The target was the NTF2-related export protein from Tieghemiomyces parasiticus.

Target sequence: MANVPPLAAVAERDARAFVDLYYQTADTDPAALHRFYTDTSLIVANGHGYQGFAQYYTQALQPLATSSHEVQGFDAQPLAAWNAPLPASAPCNVLVQVSGVVQYGSTVESRPFTHSFLLTPNPTTPGTLYISNASFRLV

Starting minibinder sequence: SFYYEYFEIDDFNVVIFIFKDGIAVYIYDKKRKEYIPFEAENNDAEEALKDMNDEKLKKIIKSKIKEYLEKLKKS

All structures and outcomes described here were computed predictions, not laboratory measurements.

The first variant combined the binder mutations Tyr6Glu and Phe19Trp, and it underperformed in silico. Tyr6, on the binder's first strand, had packed against target Arg13, while Phe19, on the second, had rested on target Leu21, Arg35 and Phe36. The variant could not be placed reliably on the target. The larger tryptophan may have crowded its site, but either mutation could have been responsible. The starting design remained the parent sequence.

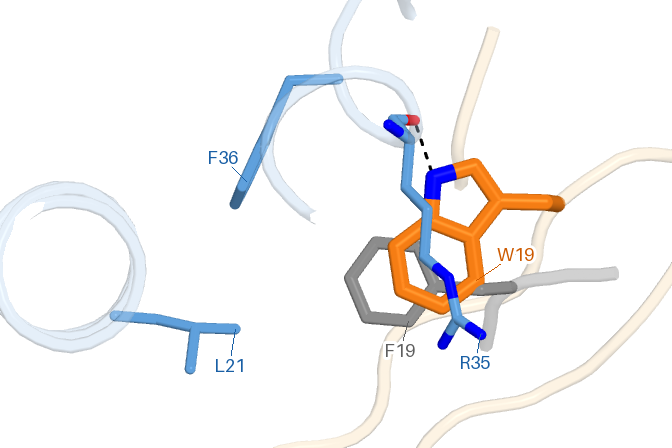
Phe19Trp is shown near target Leu21, Arg35 and Phe36, with the old side chain in gray, the new one in orange and target residues in blue. In every panel, a dashed line is a polar contact in that particular model; the text counts only contacts that most of the models share.

Tyr6Phe with Asn13Asp left the prediction essentially unchanged, and neither was kept. Phenylalanine packed on target Arg13 as tyrosine had, suggesting that the hydroxyl was dispensable. Binder Asn13 had only grazed that arginine, and aspartate made no lasting contact despite its complementary charge.

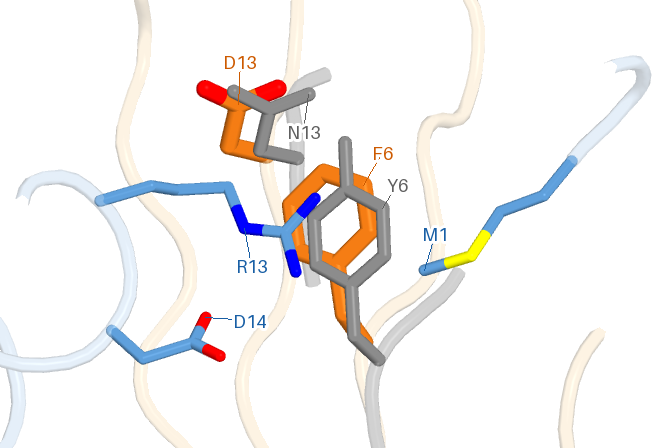
Tyr6Phe and Asn13Asp are shown with target Met1, Arg13 and Asp14.

Val15His was strongly favored by the calculation. On the binder's second strand, valine had packed only on target Ala17, whereas histidine also reached target Arg13. The longer, polar ring probably covered this partly charged helical surface better, although binder Tyr4 lost its packing on target Leu129. This variant became the parent sequence.

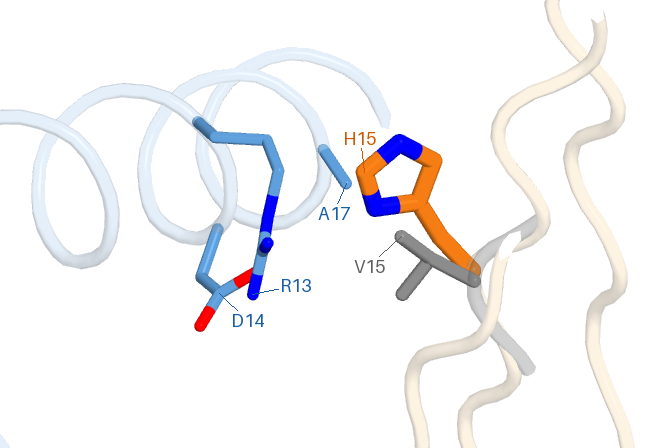
Val15His is shown with target Arg13, Asp14 and Ala17.

Glu8Lys with Phe17Leu was predicted to impair binding severely, and the pair was discarded. Binder Glu8 had made no consistent contact, but Phe17, on the second strand, had covered target Ala17, Phe18 and Leu21. No dependable complex emerged. Losing the ring from that hydrophobic patch seemed the likelier cause, though the charge reversal was not tested separately.

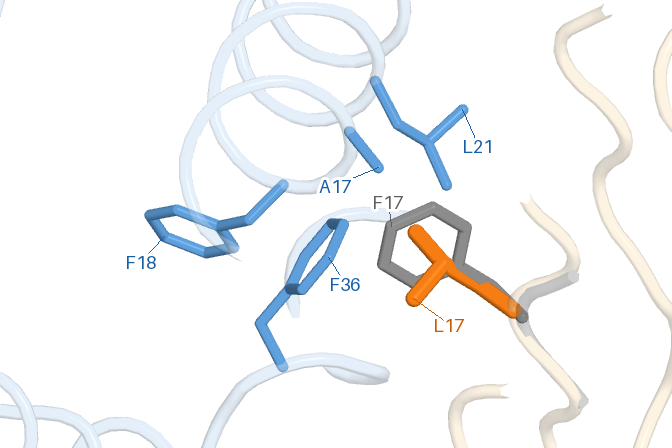
Phe17Leu is shown with target Ala17, Phe18, Leu21 and Phe36.

Phe19Tyr performed about as well as the parent sequence in silico and was not adopted. Tyrosine still packed on target Arg35 but no longer on Leu21 or Phe36, while binder Tyr35 gained packing on target Asp20. The site apparently tolerated a hydroxyl on the ring.

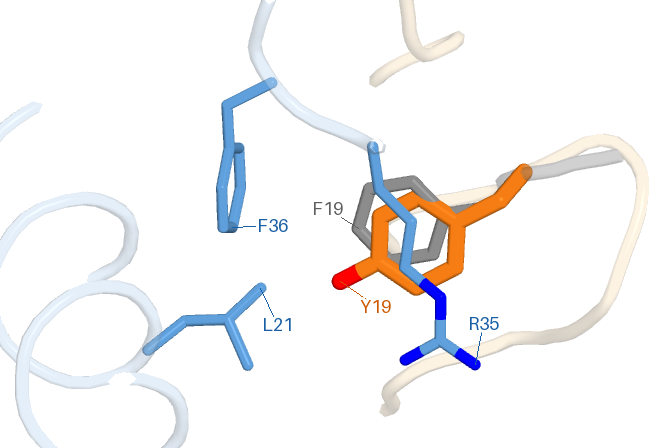
Phe19Tyr is shown with target Leu21, Arg35 and Phe36.

The calculation was indifferent to Ser1Glu, so serine stayed. Both residues, at the binder's N-terminus, made backbone hydrogen bonds with target Arg35 and Tyr37 and a hydrogen bond to Asn122. Glutamate added packing and a hydrogen bond with target Thr125, while binder Tyr35 lost its hydrogen bond to target Asp20. The backbone pairing, which either residue could supply, probably mattered more than the side chain.

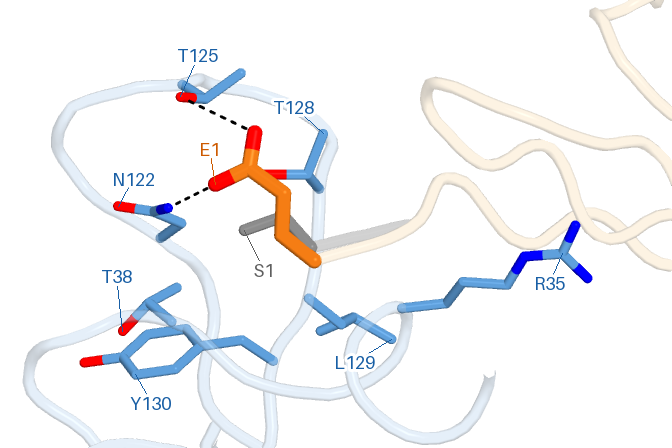
Ser1Glu is shown with target Arg35, Thr38, Asn122, Thr125, Thr128, Leu129 and Tyr130.

Phe2Leu underperformed badly in silico and was dropped. On the binder's first strand, Phe2 had packed on target Phe36 and Leu129 and formed a backbone hydrogen bond with the latter. With leucine, the binder's placement became uncertain. Leucine could in principle make the same backbone bond, so the loss pointed to the size and flat shape of the ring.

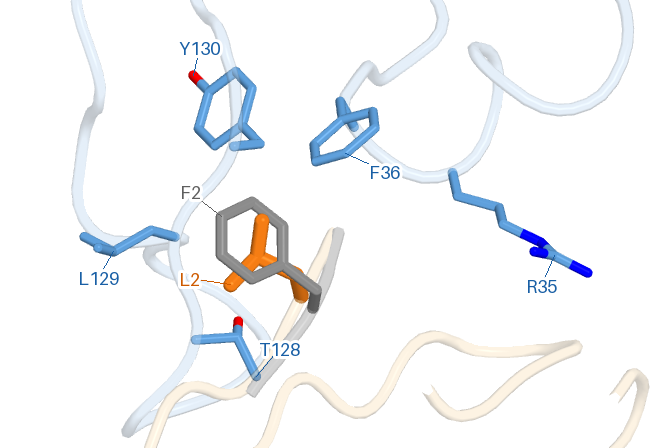
Phe2Leu is shown with target Arg35, Phe36, Thr128, Leu129 and Tyr130.

Phe17Ile was heavily disfavored by the calculation and was not kept. The packing on target Ala17, Phe18 and Leu21 gave way to a prediction with no reliable binding mode. Isoleucine is hydrophobic and well suited to strands, but it probably could not fill the space the ring had occupied. Unlike the earlier leucine variant, this one isolated position 17.

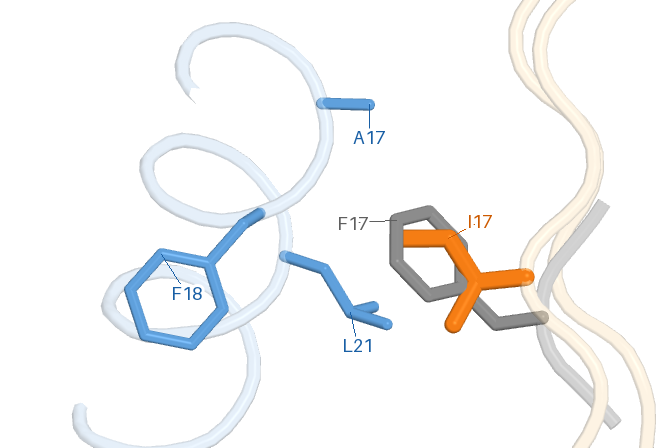
Phe17Ile is shown with target Ala17, Phe18 and Leu21.

Tyr6Gln made no appreciable difference to predicted binding, and the parent sequence stood. Glutamine preserved the packing on target Arg13 and added a hydrogen bond to it, while binder Tyr35 gained packing on target Asp20. Hydrogen bonds to exposed side chains compete with water, which may explain the lack of benefit.

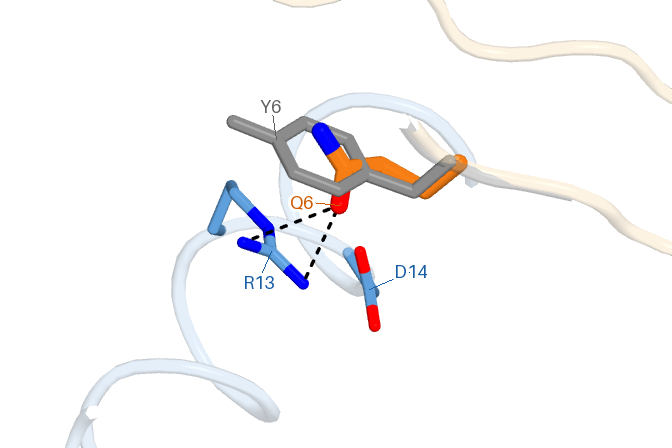
Tyr6Gln is shown with target Arg13 and Asp14.

With Phe19Arg, predicted binding was greatly impaired, and the mutation was rejected. No convincing complex replaced the one in which phenylalanine had contacted target Leu21, Arg35 and Phe36. A positive charge presumably suited neither the hydrophobic residues nor the neighboring arginine.

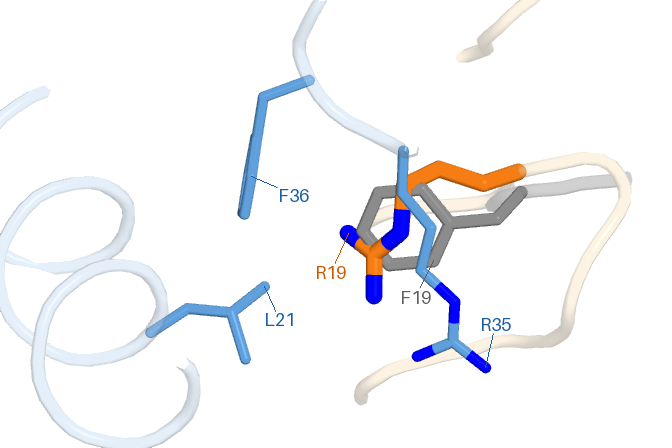
Phe19Arg, overlaid on the parent's pose, is shown with target Leu21, Arg35 and Phe36.

Phe19Leu also fell far short of the parent sequence in silico and was set aside. Leucine offered a hydrophobic partner for target Leu21 and Phe36, yet the binder found no clear position. Since tyrosine had been tolerated, the site seemed to need an aromatic ring, perhaps to lie flat against target Arg35.

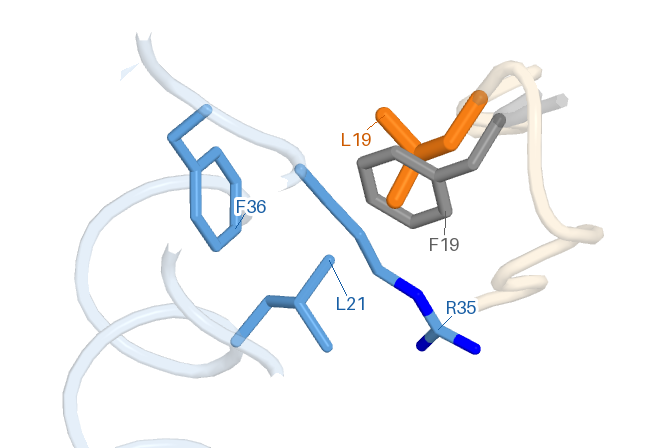
Phe19Leu, overlaid on the parent's pose, is shown with target Leu21, Arg35 and Phe36.

The calculation strongly disfavored Asp21Leu, so aspartate was retained. From the loop after the binder's second strand, Asp21 had formed a salt bridge with target Arg35. The variant had no well-defined pose. Leucine could not pair with that charge, and it may also have disturbed the turn, a setting that often suits aspartate.

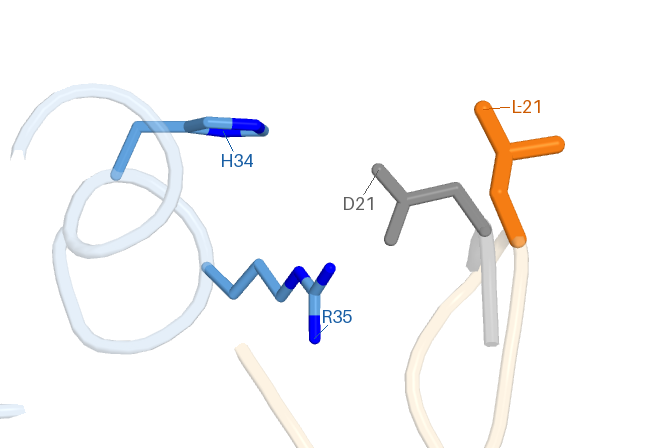
Asp21Leu is shown with target His34 and Arg35.

Tyr4Asp was predicted to weaken binding sharply and was not carried forward. On the binder's first strand, Tyr4 had packed on target Asp14 and hydrogen-bonded to it. The variant could not be docked with confidence, plausibly because the mutation removed that packing and brought like charges together.

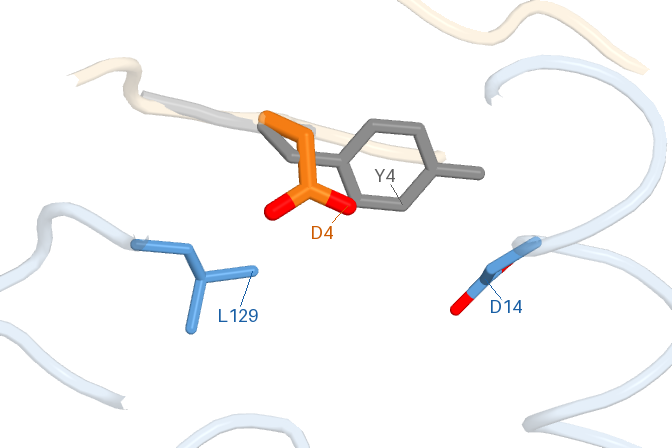
Tyr4Asp is shown with target Asp14 and Leu129.

Tyr4Met with Tyr35Lys outperformed the parent sequence in silico and replaced it. Methionine kept the packing on target Asp14 without the hydrogen bond, while binder His15 gained both with that aspartate and binder Asn13 packed on target Arg13. On the fourth strand, Tyr35 had hydrogen-bonded to target Asp20, but lysine only brushed Asp20 and Gln24. Binder Tyr26 also lost its contacts with target Leu21 and Gln24. Methionine may have made room for His15, and lysine may have complemented Asp20's charge, but neither mutation could be credited alone.

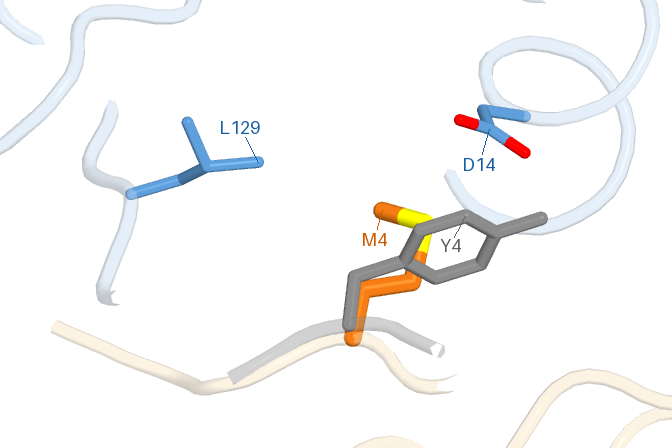
Tyr4Met is shown with target Asp14 and Leu129.

Met4Asp with Asp21Tyr underperformed by a wide margin in silico, and both were discarded. Binder Met4 had packed on target Asp14, and binder Asp21 had by then added a hydrogen bond with target His34 to its salt bridge with Arg35. No trustworthy pose was found. Each mutation echoed an earlier setback, one placing an acid beside an acid and the other removing a charge pair, so their effects could not be separated.

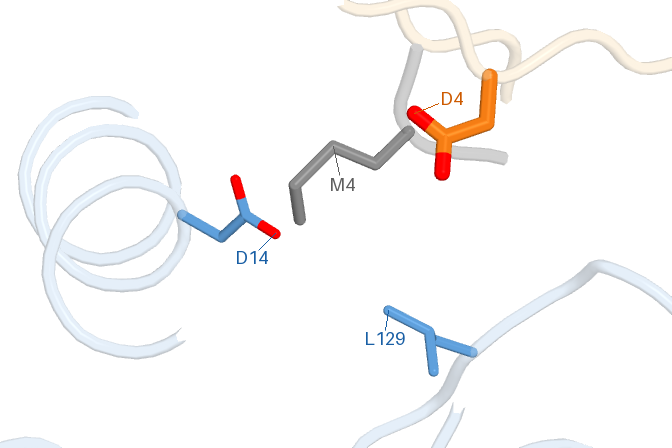
Met4Asp, overlaid on the parent's pose, is shown with target Asp14 and Leu129.

Pro37Ile was predicted to improve binding and was kept. Proline, on the binder's fourth strand, had made no persistent contact, whereas isoleucine packed on target Leu21 and Gln24. Binder Phe2 gained packing on target Phe18, and binder Glu39 formed a salt bridge with target Arg35. Meanwhile, binder Tyr3 left target Gly127 and Thr128, and binder Asn13 left target Arg13. Isoleucine probably extended the hydrophobic contact, and restoring a backbone NH may have regularized the strand.

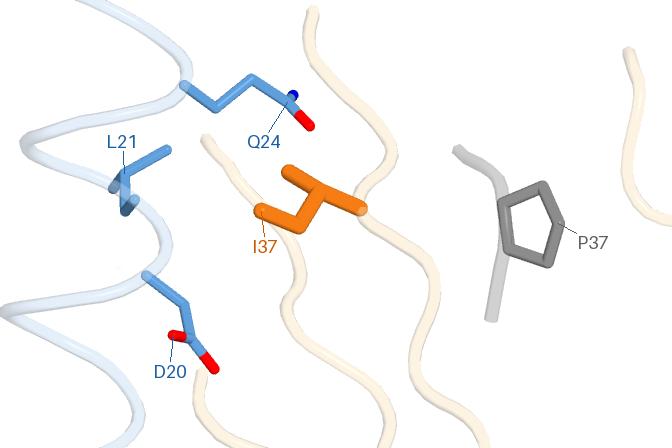
Pro37Ile is shown with target Asp20, Leu21 and Gln24, with the earlier binder overlaid on the variant's pose.

The best design overall carried Tyr4Met, Val15His, Tyr35Lys and Pro37Ile. It far outperformed the starting design in silico, and its interface was predicted with confidence.

Final sequence: SFYMEYFEIDDFNVHIFIFKDGIAVYIYDKKRKEKIIFEAENNDAEEALKDMNDEKLKKIIKSKIKEYLEKLKKS

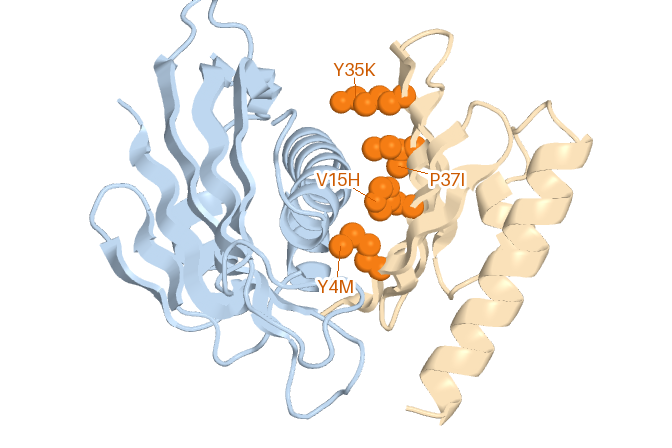
The whole final complex is shown with the target in pale blue, the binder in pale orange and side chains that differ from the start as orange spheres.

The predictions favored an aromatic core against the target's helices and the adjacent strand. Binder Phe2 lay on target Phe18, Phe36 and Leu129, binder Phe17 on target Ala17, Phe18 and Leu21, and binder Phe19 on target Leu21, Arg35 and Phe36, where tyrosine was also acceptable. A branched hydrophobic residue at binder position 37 extended this core, and the backbone of binder residues 1 and 2 paired with the target.

Around the core, the calculations favored histidine at binder position 15, against target Arg13, Asp14 and Ala17, and an uncharged packing residue such as methionine at position 4. Charges were complementary in the final model: binder Asp21, Glu39 and Glu41 formed salt bridges with target Arg35, and binder Lys35 formed one with target Asp20. Of these, only Asp21 was tested alone. Binder positions 1 and 6 tolerated some variation, but extra hydrogen bonds there brought no predicted gain.

The changes to avoid, according to the predictions, were aliphatic replacements for the core phenylalanines, arginine at binder position 19, aspartate facing target Asp14, and loss of the aspartate at binder position 21.